The target is a DUF1540 domain-containing protein.

Target sequence: MTAMLEMRPIAECTVSGCSYNDHSNCHAFAITVGGRESADAACATFIPLSSKGGLAKVTGHVGACQRADCQHNESLECTASSVKIGAGADAADCLTFQAR

Starting minibinder sequence: SKLLKERFFLILKLRLKEYAKEPKSEEDLKKLRVYIKNAVRIMKRNLGGAISLKEIKDFIREKSKEFGYDFEKVIKEIN

In silico complex, binder last:
Amino acid sequence: MTAMLEMRPIAECTVSGCSYNDHSNCHAFAITVGGRESADAACATFIPLSSKGGLAKVTGHVGACQRADCQHNESLECTASSVKIGAGADAADCLTFQAR
Amino acid sequence: SKLLKERFFLILKLRLKEYAKEPKSEEDLKKLRVYIKNAVRIMKRNLGGAISLKEIKDFIREKSKEFGYDFEKVIKEIN
């Protein structure tokens, strides 16, 4: 029996070109943060489509994070109280990333 | 990577469960297909041979039975 997954919310996403972005909110339910250790922490769930999608009544959370070098990462989960996604070196980056 | 695979399937399960709660438009199904196609690409990039399309399709069919919702239109888009 899977325990309820406690995922941290995405407080804001400024990447308006993402299909799941609606009024700075993510509607993808859960995202995965990726990227190599020396590169920016990127939203791997980003979808560059003009058609808006997702689950209208559900806002996004961090479902998994591959950036083990982030001080908020514990066992591929995010421990920050909330996360902000925005443009950086990639089209959609985790702006809450903090190197250890 | 085993933990990441478990999390991807957990997230996929939860999303399918939310879709199964109410009748969905063709627009909603199109958006789900796009999400799953991207998720498949990301899973294969990160997991390589540790995951297969058959495994993903079998999982979605299992959840179709569990949730009582026919996801075959979504499954057809997974290549």

All structures here are computed, and every effect on binding is an estimate drawn from them that no experiment has tested.

## Variant 1: positions 25 and 46

The binder with Ser25 to Asp, in a loop, and Asn46 to Asp, in helix 2, is expected to bind less avidly than the parent sequence, meaning the best design so far, here the starting one. Neither can be placed reliably on the target, so contacts cannot explain the cost of these added negative charges. Both replacements are dropped.

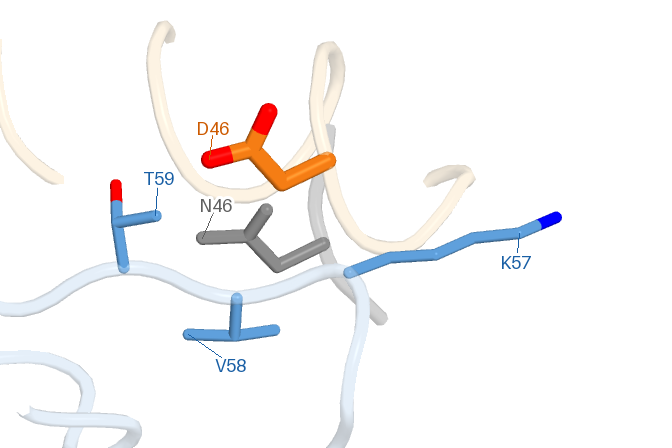
Asn46 to Asp near target Lys57, Val58 and Thr59, with the old binder laid onto the new pose, the old side chain gray, the new one orange and target residues blue. The close-ups each come from a single predicted structure, whose polar contacts are dashed; some don't hold up in repeat predictions, and the text doesn't count them.

## Variant 2: positions 14 and 42

Leu14 to His, in helix 1, and Ile42 to Tyr, in helix 2, together seem to diminish predicted affinity. Each trades an aliphatic side chain for a more polar ring. With the binding arrangement uncertain before and after, the cause stays open, and the parent sequence stands.

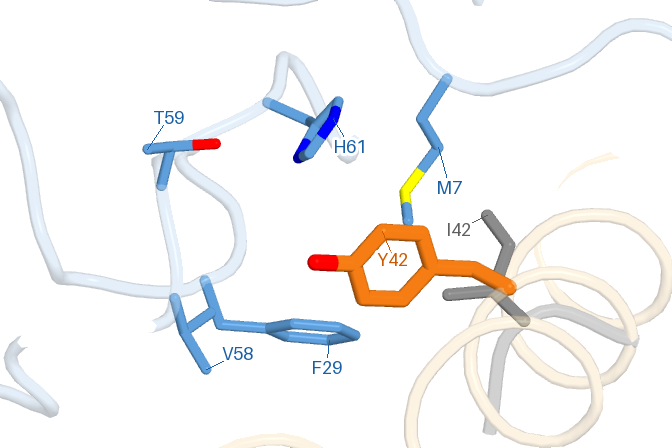
Ile42 to Tyr near target Met7, Phe29 and His61, with the old binder overlaid on the new pose.

## Variant 3: positions 7 and 15

The variant with Arg7 to Tyr and Arg15 to Leu is, all told, predicted to bind more weakly. Helix 1 gives up positive charge for hydrophobic surface, yet the binder still finds no well-defined place on the target. There are no dependable contacts to interpret, and the pair is discarded.

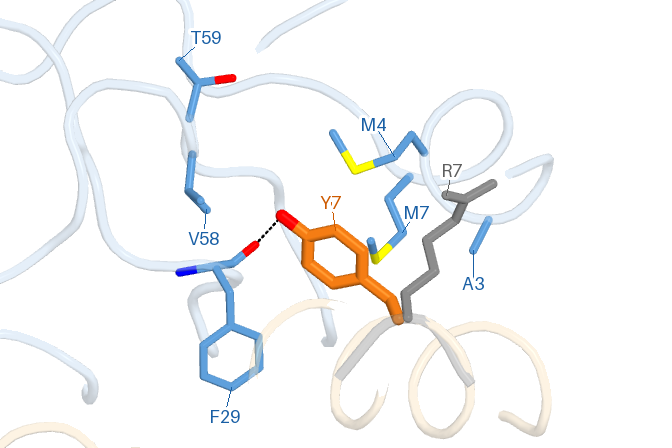
Arg7 to Tyr near target Met4, Met7 and Phe29, with the old binder overlaid on the new pose.

## Variant 4: position 10

The binder is altered by Leu10 to Ser, and its modelled grip loosens. Serine is less hydrophobic than leucine and a poorer helix former, so helix 1 may suffer. Without a trustworthy view of either complex, this is only a guess. Leu10 stays.

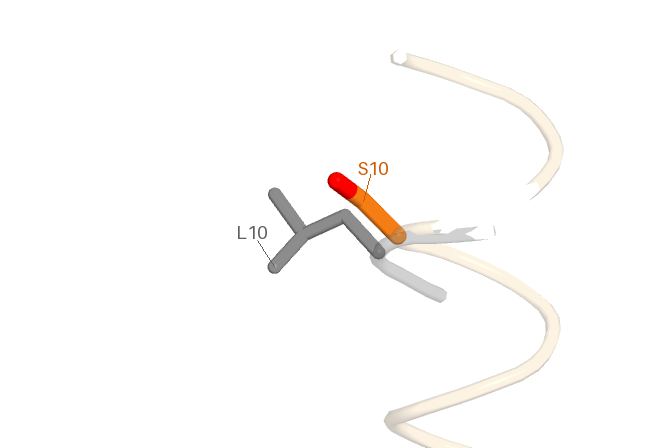
Leu10 to Ser, with the old binder overlaid on the new pose and no target residue close enough to draw.

## Variant 5: positions 15 and 39

With Arg15 to Met and Ala39 to Met, the binder is expected to bind more avidly than the parent sequence. It now takes up a definite position on the target. Met15, in helix 1, rests against target Phe29, while Met39, in helix 2, only grazes target Tyr20.

A flexible, uncharged methionine plausibly suits the nonpolar Phe29 ring better than arginine does. However, leucine at position 15 brought no gain alongside Tyr7 in variant 3, and neither methionine is tested alone, so the credit belongs to the pair. Both enter the parent sequence.

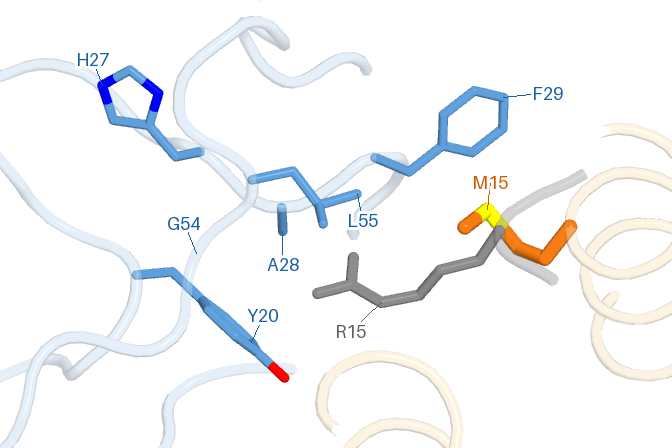
Arg15 to Met, with target Tyr20, Phe29 and Leu55 among the residues drawn.

## Variant 6: positions 3 and 45

Leu3 to Val with Arg45 to Ile appears to lower computed affinity. In the parent sequence, Leu3 in helix 1 lies against target Leu76, and Arg45 in helix 2 hydrogen-bonds to the backbone of target Ala44 and Phe46. The variant has no reliable placement. Valine has a shorter reach than leucine, and isoleucine's side chain cannot donate hydrogen bonds, so either could be responsible. Neither is kept.

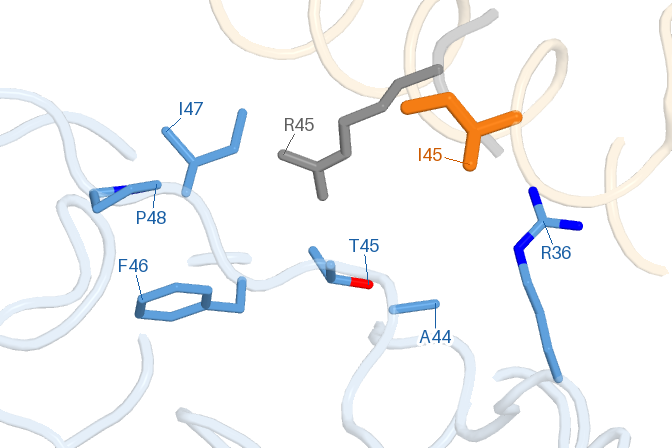
Arg45 to Ile beside target Ala44, Thr45 and Phe46.

## Variant 7: positions 35 and 78

Overall, the variant with Tyr35 to Gln and Ile78 to Leu is predicted to bind about as well as the parent sequence. Tyr35, in helix 2, contacts target Tyr20, Ala28, Phe29 and Leu55 and hydrogen-bonds to the Phe29 backbone. The slimmer glutamine keeps Tyr20 and Ala28 and bonds to the Ala28 backbone instead. Binder position 78, in a loop, makes no lasting target contact with either side chain.

The binder also shifts: its Leu3, Leu4 and Phe8 reach target Ser75, Leu76 and Thr32, respectively, while its Leu32 leaves target Leu55. With no net gain, the pair is not carried forward.

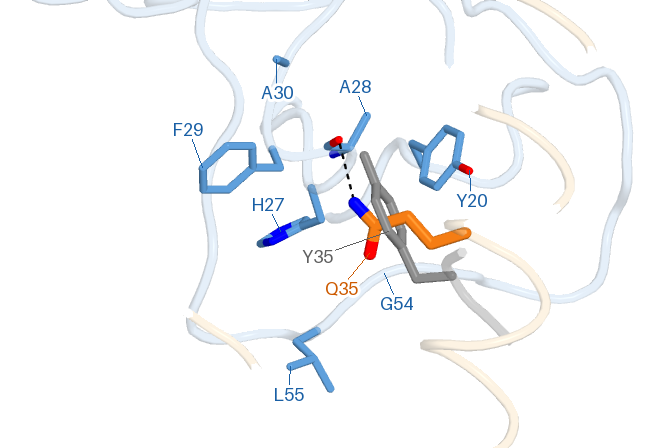
Tyr35 to Gln among target Tyr20, Ala28, Phe29 and Leu55.

## Variant 8: position 7

Changing Arg7 to Glu greatly loosens the binder's predicted grip. Arg7, in helix 1, forms a salt bridge with target Glu77, hydrogen-bonds to the backbone of target Gly63 and leans on target Ala64. With glutamate, no dependable bound arrangement remains. The likely reason is that glutamate brings a negative charge toward Glu77 and cannot donate a hydrogen bond to a backbone carbonyl. Arg7 is retained.

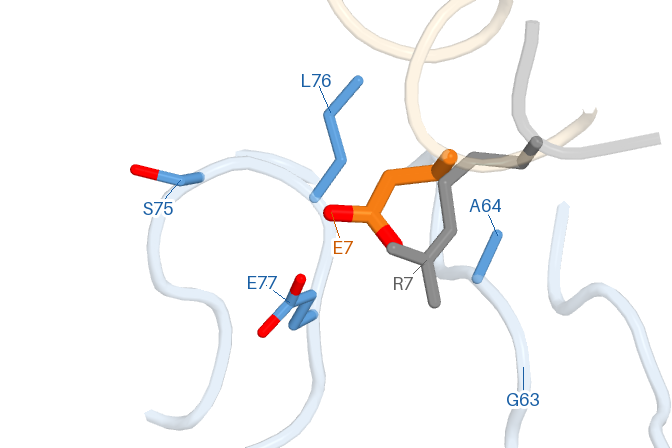
Arg7 to Glu near target Gly63, Ala64 and Glu77.

## Variant 9: position 35

The binder with Tyr35 to Gln alone is expected to bind far more avidly than the parent sequence. Glutamine again touches target Tyr20 and Ala28 and bonds to the Ala28 backbone, giving up tyrosine's contacts with target Phe29 and Leu55. The binder shifts, bringing its Leu3, Leu4 and Phe8 onto target Ser75, Leu76 and Thr32. In exchange, its Arg7, Ile11 and Leu32 come away from target Ala64, Phe29 and Leu55, respectively.

A narrower side chain that can still bond to backbone may let the start of helix 1 seat better. Variant 7 differs only by Ile78 to Leu, so that replacement apparently cancelled the benefit, for reasons the contacts do not reveal. Gln35 joins the parent sequence.

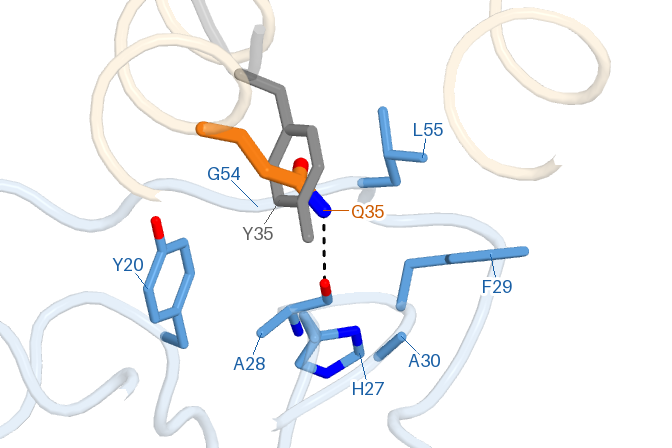
Tyr35 to Gln, shown with target Tyr20, Ala28, Phe29 and Leu55.

## Variant 10: positions 7 and 42

Arg7 to Asn with Ile42 to Tyr seems to diminish modelled affinity sharply. In the parent sequence, Arg7 holds target Glu77 and the Gly63 backbone, and Ile42 sits against target Thr32 and Thr45. The variant cannot be positioned with confidence. Asparagine is short and neutral, so it cannot supply the salt bridge, and tyrosine may crowd the space that isoleucine fills. Variant 8 makes the loss of arginine a strong suspect, although the effects are not separated here. Both replacements are dropped.

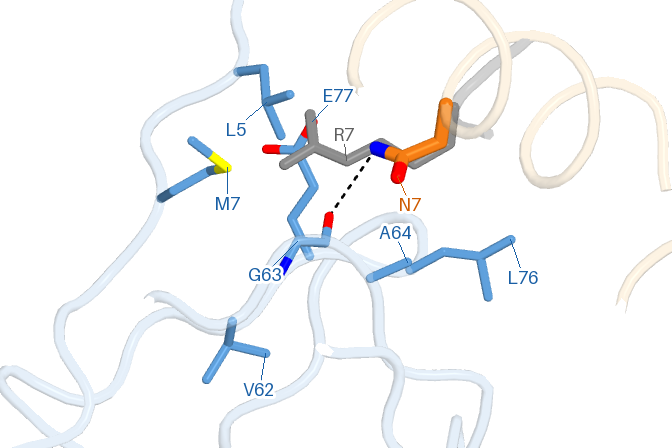
Arg7 to Asn near target Gly63, Ala64 and Glu77.

## Variant 11: positions 28 and 46

All told, the variant with Asp28 to Glu and Asn46 to Asp, both in helix 2, is predicted to bind more strongly. Asp28 has no persistent target contact, whereas Glu28, longer by a methylene group, reaches target Leu55. Asp46 keeps asparagine's hydrogen bond to target Gln66, though not its packing there, and a carboxylate may accept that bond more strongly.

Elsewhere, binder Phe8 gains target Ala64, and binder Leu32 regains target Leu55. Binder Gln35 trades its backbone bond with target Ala28 for one with Phe29. Binder Glu18 leaves target Val58, and binder Asn38 loses its bond to the target Thr45 backbone. Neither replacement is isolated, and Asp46 was also part of the unsuccessful variant 1, so the two share the credit and enter the parent sequence together.

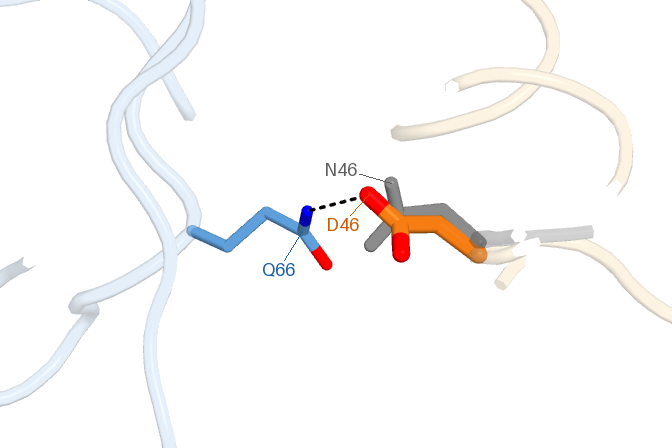
Asn46 to Asp beside target Gln66.

## Variant 12: position 14

The binder is altered by Leu14 to Val, and its computed grip becomes much looser. Leu14, in helix 1, presses against target Phe29, while the shorter valine has no consistent target contact. Binder Asn38 picks up target Ile47 and a bond to the Thr45 backbone, evidently without compensating. Position 14 seems to need a nonpolar side chain long enough to reach the ring, and valine's weaker preference for helices may add to the cost. Leu14 stays.

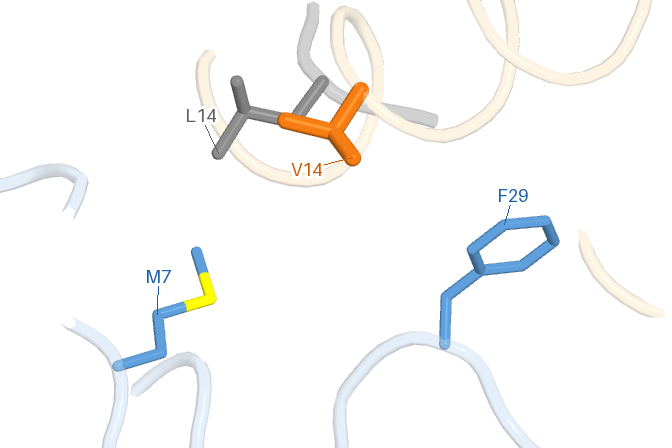
Leu14 to Val with target Met7 and Phe29.

## Variant 13: position 8

With Phe8 to Arg, the binder is expected to bind far less avidly than the parent sequence. Phe8, in helix 1, covers target Thr32 and Ala64. Arginine still touches Thr32 and even hydrogen-bonds to it, but misses Ala64. Binder Leu3, Ile11 and Leu32 also lose target Ser75, Ala64 and Leu55, respectively, while binder Tyr19 gains target Leu55 and Val58, and binder Lys24 also meets Leu55.

The added hydrogen bond appears to be a poor exchange for a flat, nonpolar ring lying over small side chains. Phe8 is retained.

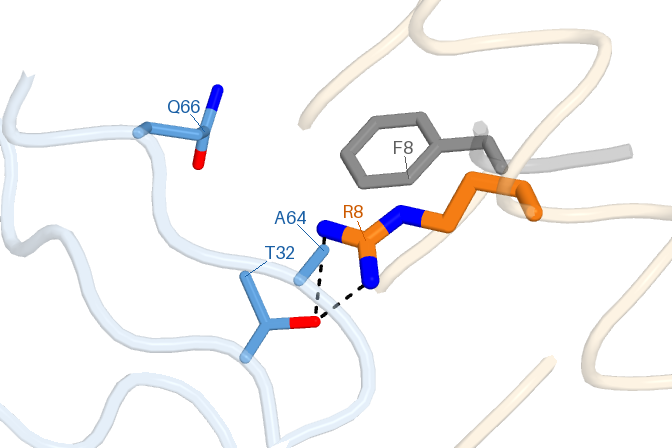
Phe8 to Arg with target Thr32, Ala64 and Gln66.

## Variant 14: positions 35 and 39

Gln35 to Trp with Met39 to Ile seems to reduce predicted affinity. Gln35 touches target Tyr20 and bonds to the backbone of target Phe29 and Gly53. Tryptophan spreads over target Tyr20, Ala28 and Leu55 and bonds to the Ala28 backbone instead. Met39 merely brushes target Thr32, and isoleucine loses even that.

Binder Met15 and Tyr19 gain target Leu55, and binder Ile11 gains target Ala30. However, binder Phe8 and Ile11 leave target Ala64, and binder Glu18 leaves target Phe29. As with tyrosine, a bulky ring at position 35 may hinder the seating of helix 1, though Ile39 could contribute. Neither replacement is kept.

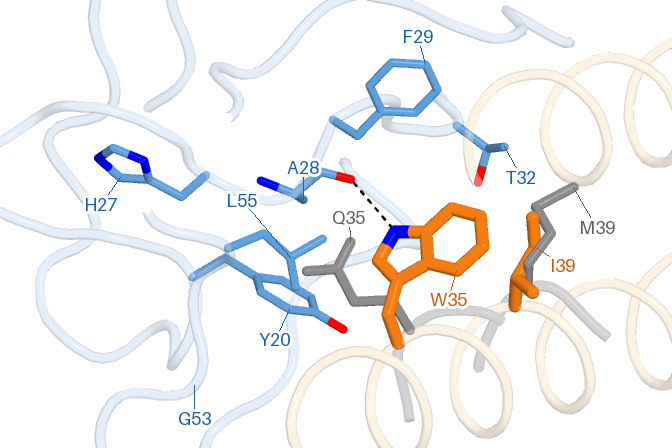
Gln35 to Trp and Met39 to Ile among target Tyr20, Ala28, Phe29, Thr32, Gly53 and Leu55.

## Variant 15: positions 8 and 42

On balance, the variant with Phe8 to His and Ile42 to Asn is modelled as binding more weakly. Phe8 lies on target Thr32 and Ala64, whereas histidine only skims Thr32. Ile42 rests on target Ala44, whereas asparagine makes glancing contact with Ala44 and Thr45. Binder Ile11 moves from target Ala64 to Ala30, binder Gln35 swaps its backbone bonds with target Phe29 and Gly53 for Ala28, and binder Asn38 gains target Ile47.

Both replacements put polar groups where nonpolar ones met target alanines, which probably impairs packing, though the blame cannot be divided. The parent sequence stands.

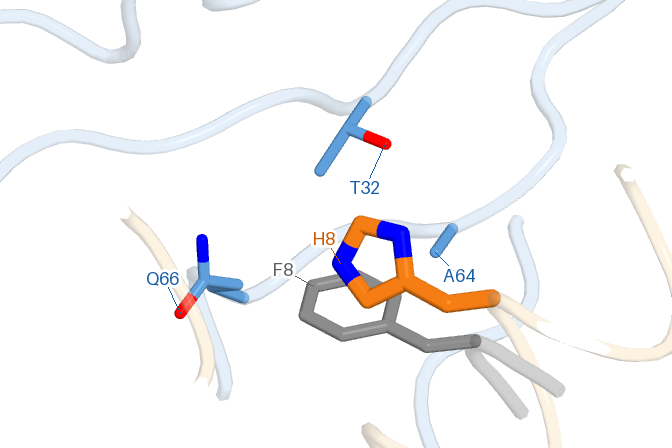
Phe8 to His with target Thr32, Ala64 and Gln66.

## Variant 16: position 3

Changing Leu3 to Met loosens the binder's predicted grip. Both side chains meet target Ser75 and Leu76, so the local contacts do not explain the result. Farther away, binder Phe8 loses target Ala64 and binder Gln35 loses its bond to the target Phe29 backbone, while binder Asn38 gains target Ile47 and a Thr45 backbone bond. The longer, more flexible methionine may subtly change how the binder sits. Leu3 stays.

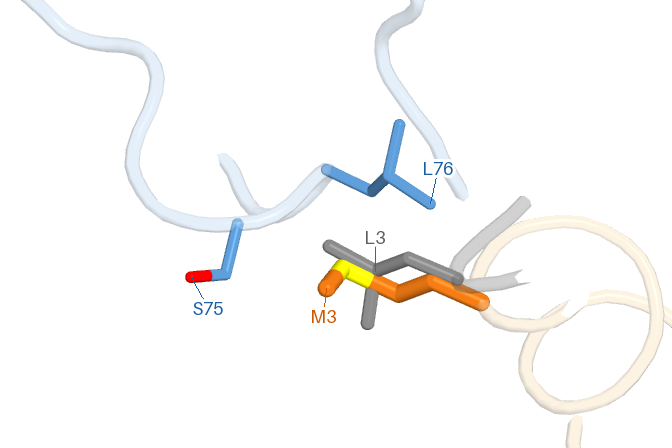
Leu3 to Met beside target Ser75 and Leu76.

## Variant 17: positions 4 and 7

The binder with Leu4 to His and Arg7 to Val, both in helix 1, is expected to bind far less avidly than the parent sequence. Leu4 nestles against target Gln66 and Leu76, and Arg7 ties into target Glu77 and the Gly63 backbone. The variant has no settled position on the target. Valine's side chain offers neither charge nor hydrogen bonds, and histidine is probably a poorer partner for Leu76. The result fits the earlier losses of Arg7, although His4 may share the blame. Both are discarded.

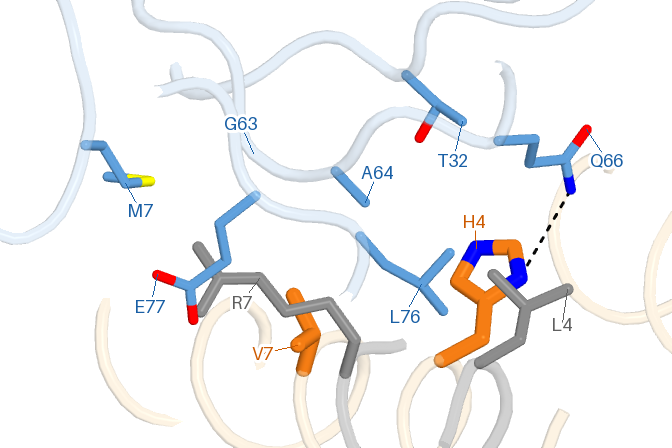
Arg7 to Val and Leu4 to His near target Gly63, Gln66, Leu76 and Glu77.

## The resulting design

The best design is variant 11, which carries Arg15 to Met, Asp28 to Glu, Tyr35 to Gln, Ala39 to Met and Asn46 to Asp. It is predicted to bind far better than the starting design, through a confidently modelled interface.

Final sequence: SKLLKERFFLILKLMLKEYAKEPKSEEELKKLRVQIKNMVRIMKRDLGGAISLKEIKDFIREKSKEFGYDFEKVIKEIN

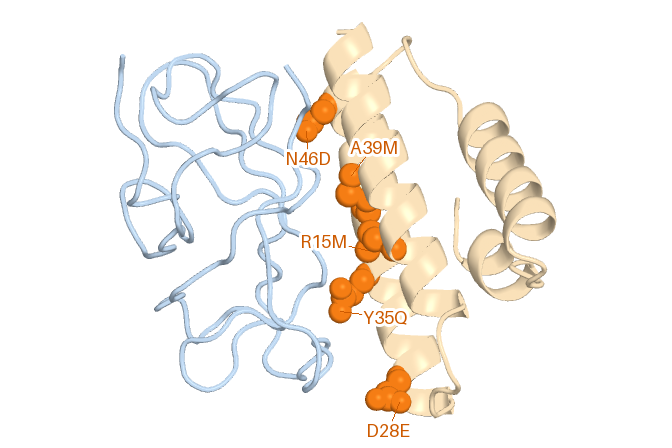
The whole final complex, with the target pale blue, the binder pale orange and side chains that differ from the start as orange spheres.

## What this target wants

The predictions favor two helices laid against the target's loops. On helix 1, they favor arginine at position 7, pairing with target Glu77 and bonding to the Gly63 backbone, amid nonpolar side chains: Leu3 and Leu4 on target Leu76, Phe8 and Ile11 on target Ala64, and Leu14 and Met15 on target Phe29. Single replacements give the strongest support to Arg7, Phe8 and Leu14.

On helix 2, they favor a slim hydrogen-bonding side chain at position 35, where glutamine reaches the backbone of target Phe29 and Gly53. Glu28 on target Leu55, Ile42 on target Ala44 and Asp46 bonded to target Gln66 also feature, though these positions are only varied in pairs.

The predictions argue against reversing or removing the charge at position 7, putting polar or charged groups at position 8, shortening position 14 and placing bulky rings at position 35. Even conservative replacements, such as Leu3 to Met or Ile78 to Leu, can cost predicted affinity.